Student: The target is a DUF4417 domain-containing protein from Erysipelotrichaceae, with this sequence: MPGRELTIKKYNLDLYVPFETDGPFEMPVIKKTLHIPKELIGFNEAISSKNYQSGIHMFIDDYQFERIWNTPERYVNILKQYDCVLTPDFSLYMDMPRAMKVWNIYRSRLIGQYLQNLGICVIPTVSWAERETYTFCFDGIEPGGVVAISTIGCIKDEFARSIWKDGVDYMIDKLKPTAILIYGQSIEHDFNGTKVIYYKNKVIERARKHGRQRSEQWCQ

The starting minibinder is: SERKLRKLRAAMGVRRLYYEIKDLLERFFGFSSDEARDIIRDVMRGRDTVESAARKLNARSGGREPAAVRRIAELLREALRNWAIKRA

Predicted structure:
């Protein structure tokens, strides 16, 4: 087997469309959608679930969706049956090297664009860390559409909540979303007239007893 | 499979050719990175033709870069051929 082709597949370079990118780090572009799902279930449930009326969210631990990156073609047939797919929520830890944060944003955009090009309804998951990440973490999202964020880890951690609020304000100004899907408990905030839709379930409430670990994931 | 390998090689071709064209646009015509991407994107999407793009480049340089224009046109045609294989 040619070693170069194996390396290309390892990095998903055959999915990359160089002229459909945004920003100085060439983030793959996700075209906007106005679609709003009625309910969401986690990708960890999508393999065995038959609830195709749900959209698929990735607000779960990275190890549970990393397989999408490793073998993206394997999951296309499953994912296309669902109402929509939110892009992967690869972690942006505050103590990560910036290069790894850029890489994780790039990976999320690449998978999202790939699925969207196959006709799947894709909603971008937006995430950020410290203020310096604002120079790239919103690239590759066409403005004026529906976007998704979570409040996991931000409810009881005042520092995480302040980072969340600052990034939401910047996101609204930068992306001008028509609606924001929020997965998790509400946080009091002025969304400047932007439509907000909350998605909550009992799994999130029970997982709150592990909130310290999730808050260390920095408002993903 | 032979078909999957051919598509993979075509995708690699599009990527290689894109960066070569972009480099030429930046170096010989003074385009920013975003401007160069948009020129290539318009051709790859079929919004512009190779011939029309070449005419605009020649006009921009005042006819002073005919070799670069010809090279860019050649690379764009090859990129379009690879892009068609990738999408087939």
């Amino acid at each position: 087997m040619p070693g170069r082709e194996l390396t290309i597949k390892k990095y998903n370079l055959d999915l990359y469309v160089p002229f459909e990118t945004d920003g100085p780090f060439e983030m793959p572009v996700i075209k906007k959608t106005l679609h709003i799902p009625k309910e969401l279930i986690g990708f960890n449930e999508a393999i065995s679930s038959k609830n195709y009326q749900s959209g698929i969210h990735m607000f779960i631990d990275d190890y549970q969706f990393e397989r999408i990156w490793n073998t993206p073609e394997r999951y296309v047939n499953i994912l296309k049956q669902y109402d929509c797919v939110l892009t992967p929520d690869f972690s942006l830890y505050m103590d990560m090297p910036r290069a790894m944060k850029v890489w994780n944003i790039y990976r999320s955009r690449l998978i999202g664009q790939y699925l969207q090009n196959l006709g799947i309804c894709v909603i971008p998951t937006v995430s950020w860390a410290e203020r310096e990440t604002y120079t790239f973490c919103f690239d590759g999202i066409e403005p004026g559409g529906v976007v998704a964020i979570s409040t996991i880890g931000c409810i009881k951690d005042e520092f995480a909540r302040s980072i969340w609020k600052d990034g939401v304000d910047y996101m609204i100004d930068k992306l001008k979303p028509t609606a924001i899907l929020i997965y998790g408990q509400s946080i009091e905030h002025d969304f400047n007239g932007t439509k907000v839709i909350y998605y909550k379930n009992k799994v999130i409430e029970r997982a709150r007893k592990h909130g310290r670990q999730r808050s260390e994931q920095w408002c993903q | 499979s032979e078909r999957k390998l051919r598509k993979l090689r075509a995708a690699m071709g599009v990527r290689r050719l894109y960066y070569e064209i972009k480099d030429l646009l930046e170096r010989f015509f003074g385009f920013s990175s975003d401007e160069a991407r948009d020129i290539i994107r318009d051709v790859m999407r079929g919004r512009d033709t190779v011939e029309s793009a070449a005419r605009k480049l020649n006009a921009r340089s005042g006819g002073r870069e005919p070799a670069a224009v010809r090279r860019i046109a050649e690379l764009l045609r090859e990129a379009l051929r690879n892009w068609a294989i990738k999408r087939a």

Tutor: All structures and binding changes here are computed predictions, not measurements.

Student: The first round is A11I, in the binder's first helix, where alanine rests against the target's D14. What happens?

Tutor: Computed binding goes down, so the starting design remains the reference, the best design so far. Isoleucine still meets D14, and binder M12 gains target R4, but binder L8, R9 and V14 lose contacts with target K9, E5 and P18, respectively. The bulkier side chain probably nudges the helix out of place.

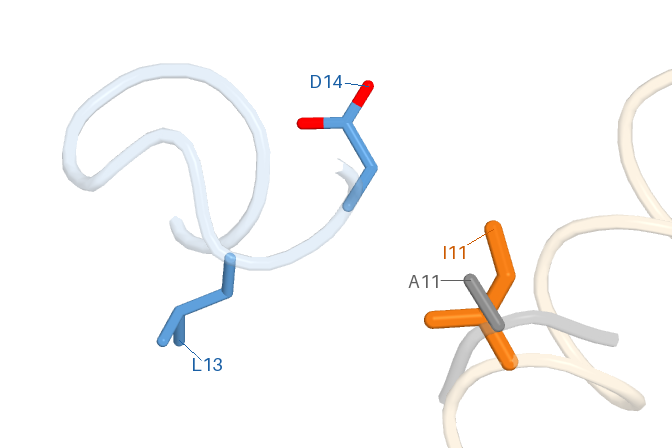
A11I is shown beside target L13 and D14, with the old side chain gray, the new one orange and target residues blue. These views use one predicted model apiece and draw its polar contacts as dashes; the text follows the consensus of the predictions, so the two can differ.

Student: What about R47E? This binder arginine sits in a loop and has no lasting contact with the target.

Tutor: Predicted affinity is higher, and this design becomes the reference. Glutamate makes no lasting contact either, so contacts don't explain the gain. Reversing a charge might ease repulsion within this arginine-rich binder, but that is a guess.

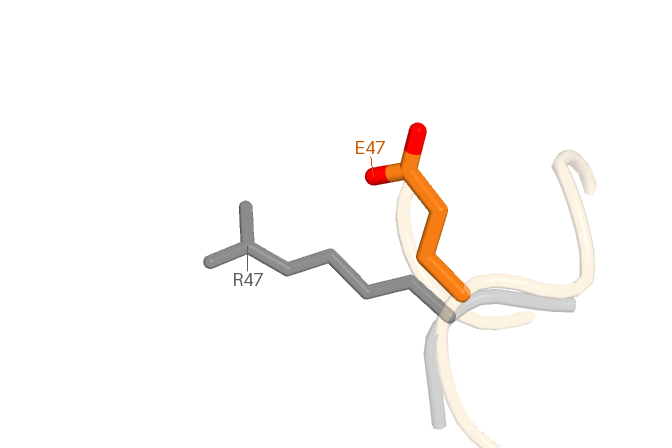
R47E is shown with no target residue near enough to draw.

Student: With R47E carried forward, V14F changes a first-helix valine that lies against target P18. How does it fare?

Tutor: It is predicted to destabilize the complex greatly, and valine stays. Phenylalanine touches target P18 and F19, and binder M12 and R15 gain contacts. However, binder Y19 stops packing against target Y16, and binder R16 comes near the similarly charged target R4. The ring is probably too large to fit without disturbing its neighbours.

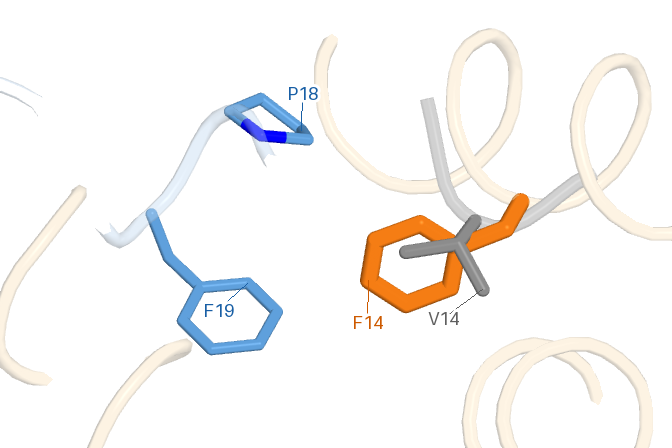
V14F is shown with target P18 and F19.

Student: In the same helix, Y18 leans on target P18 and F19. What does Y18F do?

Tutor: Computed binding is about the same, and the reference stands. Phenylalanine keeps both partners, suggesting that the aromatic ring does the work on this nonpolar patch and the hydroxyl adds little.

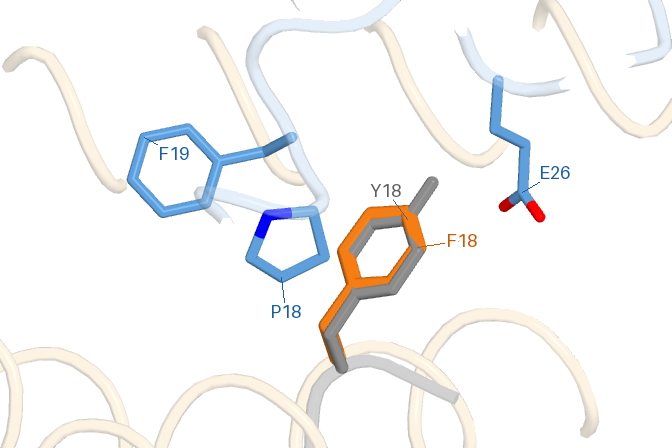
Y18F appears with target P18, F19 and E26.

Student: And L8M? That first-helix leucine touches target E5, I8, K9 and D14.

Tutor: The score hardly separates it from the reference, so leucine stays. Methionine retains E5, I8 and D14 while losing K9. A flexible hydrophobic side chain of similar size seems an adequate substitute.

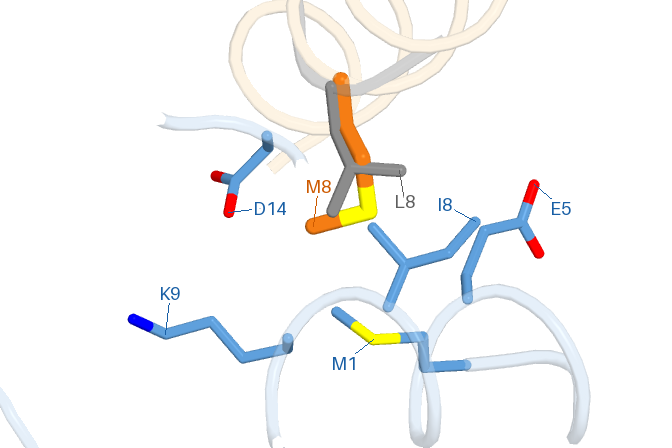
L8M is shown among target M1, E5, I8, K9 and D14.

Student: One helical turn along, M12 contacts target I8, L13 and D14. What comes of M12L?

Tutor: It is predicted to weaken binding and is dropped. Leucine reaches only I8. Binder L5 also loses target E5, binder L8 loses target K9, and the salt bridge from binder R9 to E5 disappears. Leucine's shape may seat this end of the helix less well, though no single loss can be blamed.

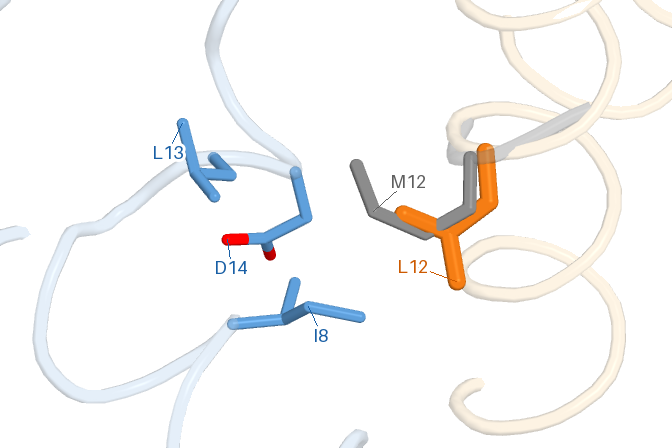
M12L is drawn with target I8, L13 and D14.

Student: Binder Y19, also in the first helix, both packs against and hydrogen-bonds to target Y16 and E26. How does Y19F compare?

Tutor: Predicted affinity is lower, so tyrosine stays. Phenylalanine cannot form those hydrogen bonds, and its ring no longer holds any consistent contact. The hydroxyl that seems dispensable at binder position 18 probably anchors the side chain here.

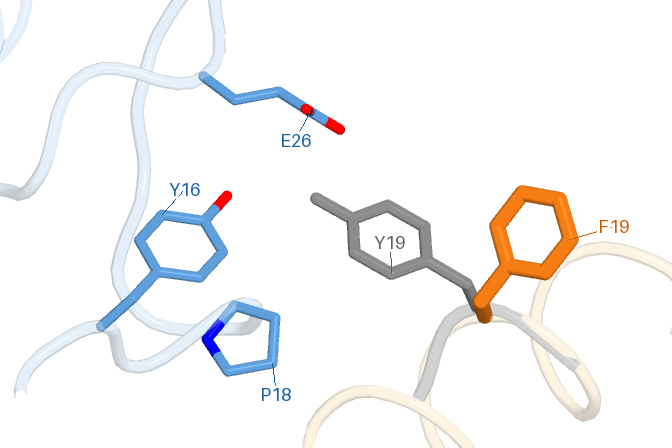
Y19F is shown with target Y16, P18 and E26.

Student: In the binder's second helix, R37 lies against target F19. What does the R37K round show?

Tutor: Computed binding holds roughly level, and the reference keeps arginine. Lysine gives up F19 but hydrogen-bonds to the backbone of target T21. One interaction may offset the other, with the positive charge preserved.

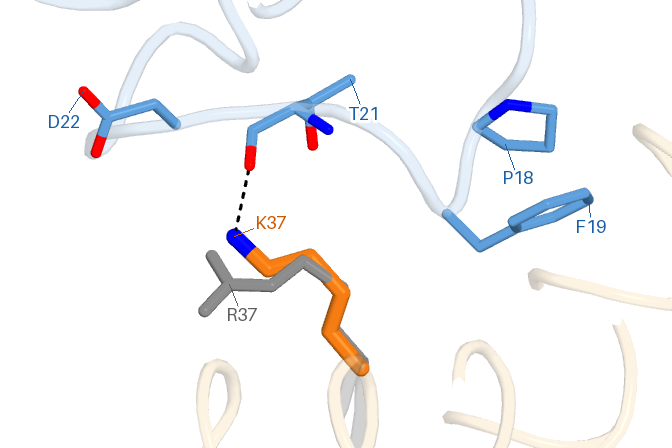
R37K appears beside target P18, F19, T21 and D22.

Student: M12V returns to the binder methionine that touches target I8, L13 and D14. What is the result?

Tutor: Predicted affinity is essentially unchanged, and the edit isn't kept. Valine only grazes I8, so methionine's wider reach appears unnecessary. Losing L13 and D14 is therefore unlikely to be the whole explanation for leucine's result.

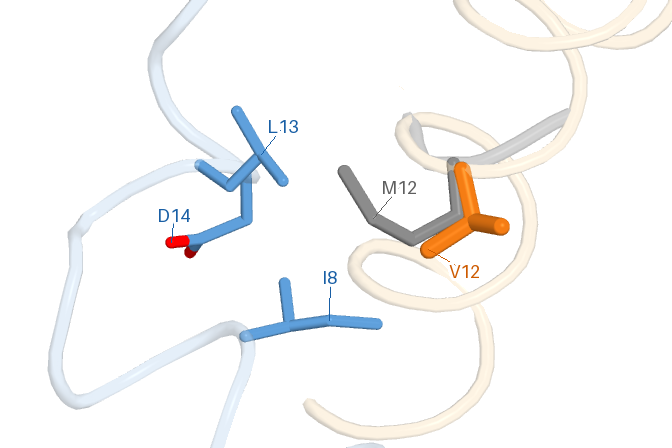
M12V is shown with target I8, L13 and D14.

Student: What about R9K, where the first-helix arginine forms a salt bridge with target E5?

Tutor: It roughly ties with the reference by the score, and arginine stays. Lysine finds no regular partner, and binder L5 and L8 lose target E5 and K9, respectively. These contacts seem to contribute little, perhaps because water competes well for charged groups at the edge of an interface.

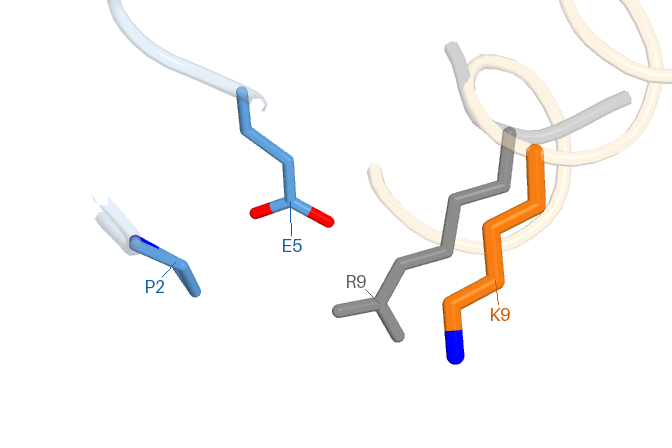
R9K is drawn with target P2 and E5.

Student: And M12I, again replacing the methionine against target I8, L13 and D14?

Tutor: Computed binding barely moves, so the reference holds. Isoleucine touches only I8. Binder L5 and L8 again lose target E5 and K9, while binder R15 gains a hydrogen bond to the backbone of target L13. Both beta-branched residues are tolerated where leucine is not, which may reflect shape, but the contacts don't settle it.

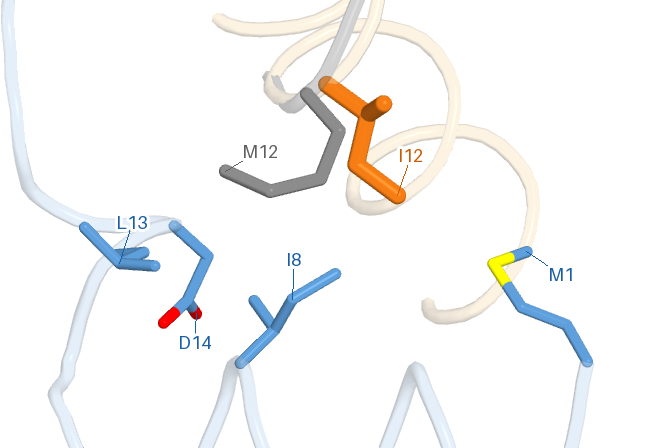
M12I appears with target M1, I8, L13 and D14.

Student: In the binder's fourth helix, W83 rests on target V17 and F19. What happens with W83A?

Tutor: Predicted affinity is far lower, and tryptophan stays. Alanine reaches neither residue, and binder V14 loses target P18 as well. The large indole ring probably both covers this hydrophobic stretch and supports the packing next to it.

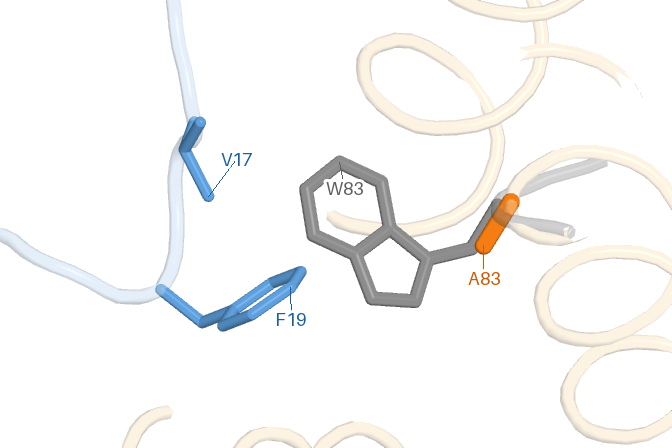
W83A is shown with target V17 and F19.

Student: Back in the first helix, R15 lies against target Y16. How does R15I do?

Tutor: It is predicted to strengthen binding greatly, and it joins R47E in the new reference. Isoleucine keeps Y16 and adds target P18, although binder L5 loses target E5 and binder L8 loses target E5 and D14. A compact hydrophobic side chain likely suits the tyrosine and proline rings, and avoids the cost of partly burying a charge.

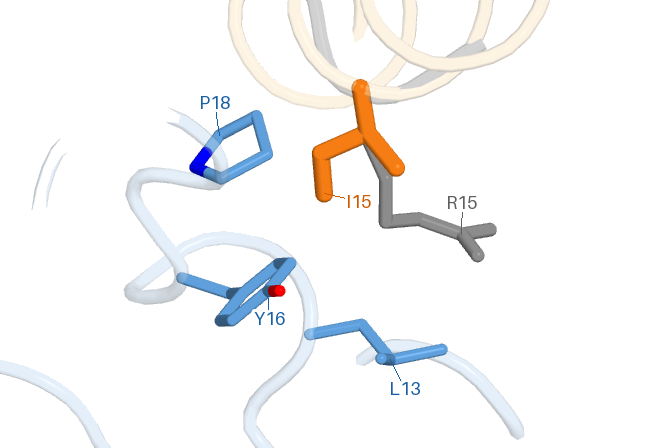
R15I is drawn with target L13, Y16 and P18.

Student: In this reference, binder L8 touches only target I8. What does L8M do now?

Tutor: There is no appreciable change in computed binding, so leucine remains. Methionine contacts target E5, I8 and D14, and binder I15 picks up target L13. Extra contacts around this end of the helix apparently bring little benefit.

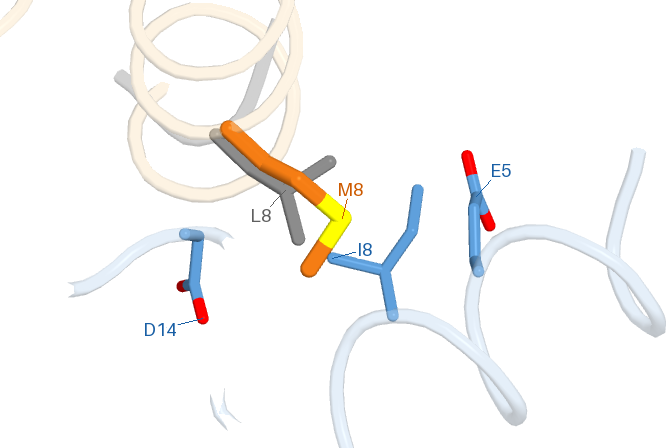
L8M is shown with target E5, I8 and D14.

Student: R60H alters a third-helix arginine that has no persistent contact with the target. What follows?

Tutor: Predicted affinity stays about where it is, and the edit is set aside. Histidine doesn't engage the target either, so this position probably has little bearing on the interface.

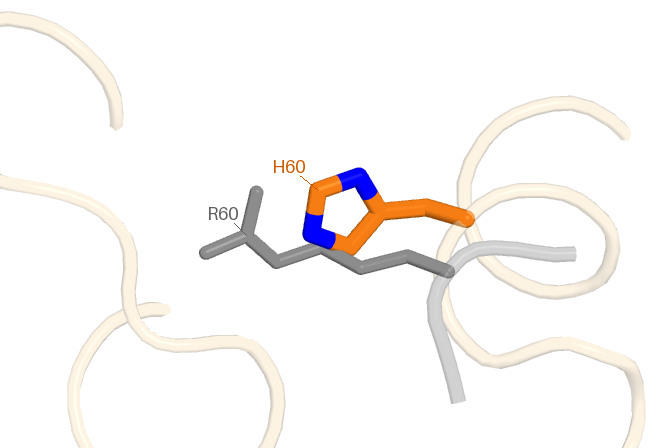
R60H appears with no target residue within drawing range.

Student: What of S32T, at a binder loop serine with no regular partner on the target?

Tutor: The two designs are comparable by the score, and serine stays. Threonine keeps a hydroxyl and adds a methyl group, which presumably sits too far from the target to matter.

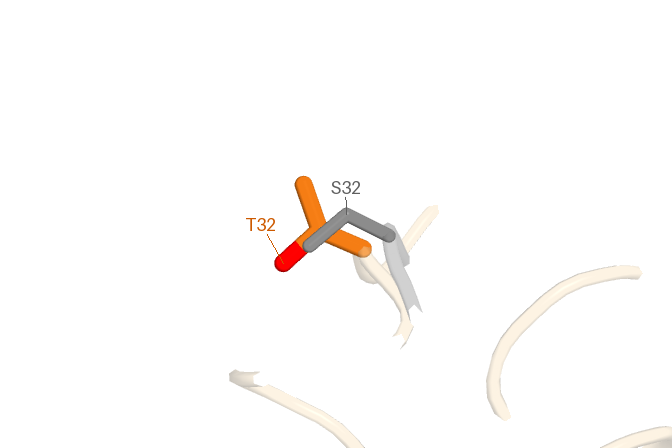
S32T is shown without any nearby target residue.

Student: And T49S, at a binder loop threonine that also makes no lasting target contact?

Tutor: It is predicted to leave binding much as it is, and the reference is retained. Serine gains no contact, and the loop seems to tolerate losing the methyl group.

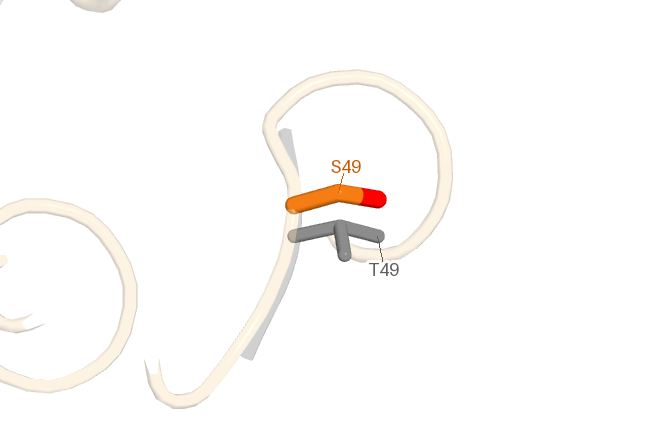
T49S is shown with no target residue close enough to include.

Student: R37D changes the second-helix arginine that rests on target F19. How does that round go?

Tutor: The design is inferior by the score, so arginine stays. Aspartate holds no contact with the target, although binder L5 regains target E5 and binder L8 regains target E5 and D14. Lysine also loses F19 here and is tolerated, so the likelier trouble is a negative charge near the target's acidic E20 and D22, with no compensating hydrogen bond.

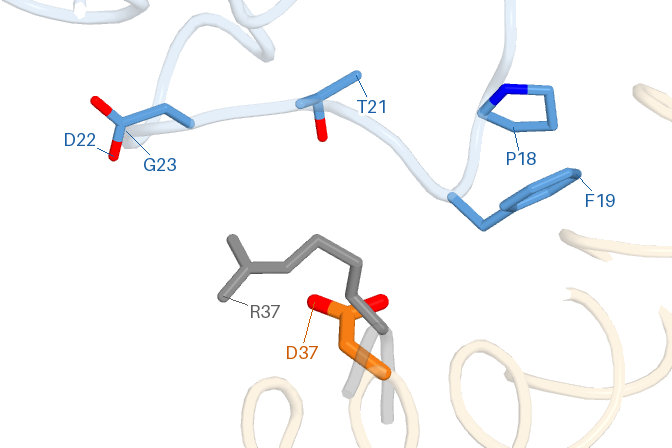
R37D is drawn with target P18, F19, T21, D22 and G23.

Student: Which design is best overall?

Tutor: The one carrying R47E and R15I, whose predicted affinity is far higher than the starting design's and whose interface is modelled with confidence. Its sequence is: SERKLRKLRAAMGVIRLYYEIKDLLERFFGFSSDEARDIIRDVMRGEDTVESAARKLNARSGGREPAAVRRIAELLREALRNWAIKRA

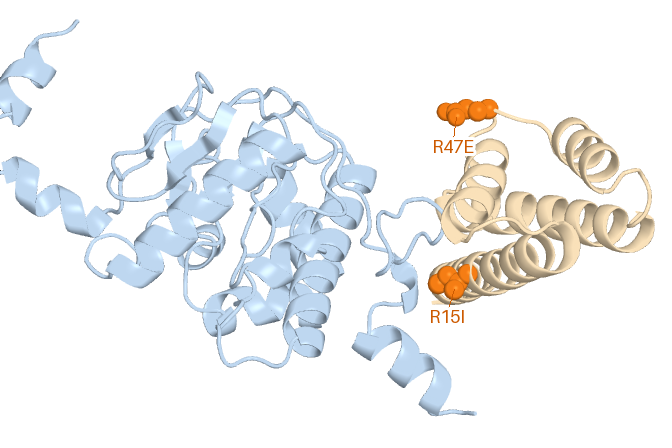
The whole final complex shows the target in pale blue and the binder in pale orange, with the side chains changed by R15I and R47E as orange spheres.

Student: So what does this target want from a binder?

Tutor: The predictions favor well-fitted hydrophobic cover for the target loop from Y16 to F19. On the binder, that means a compact nonpolar residue such as isoleucine at 15, a small one such as valine at 14, an aromatic ring at 18 and a large side chain such as tryptophan at 83. They also favor tyrosine at 19, with its hydrogen bonds to target Y16 and E26.

The binder's second helix faces target F19 and the acidic residues after it, and arginine or lysine suits position 37. Binder R41 and M44 also touch F19, and R45 forms a salt bridge with target E20, but no edit tests those positions. Binder positions 8 and 9 accept conservative edits, and 12 accepts methionine, valine or isoleucine. Glutamate is favored at 47, for reasons the contacts don't reveal.

The predictions argue against added bulk at binder positions 11 and 14, leucine at 12, removing the hydroxyl at 19, a negative charge at 37 and stripping away the ring at 83.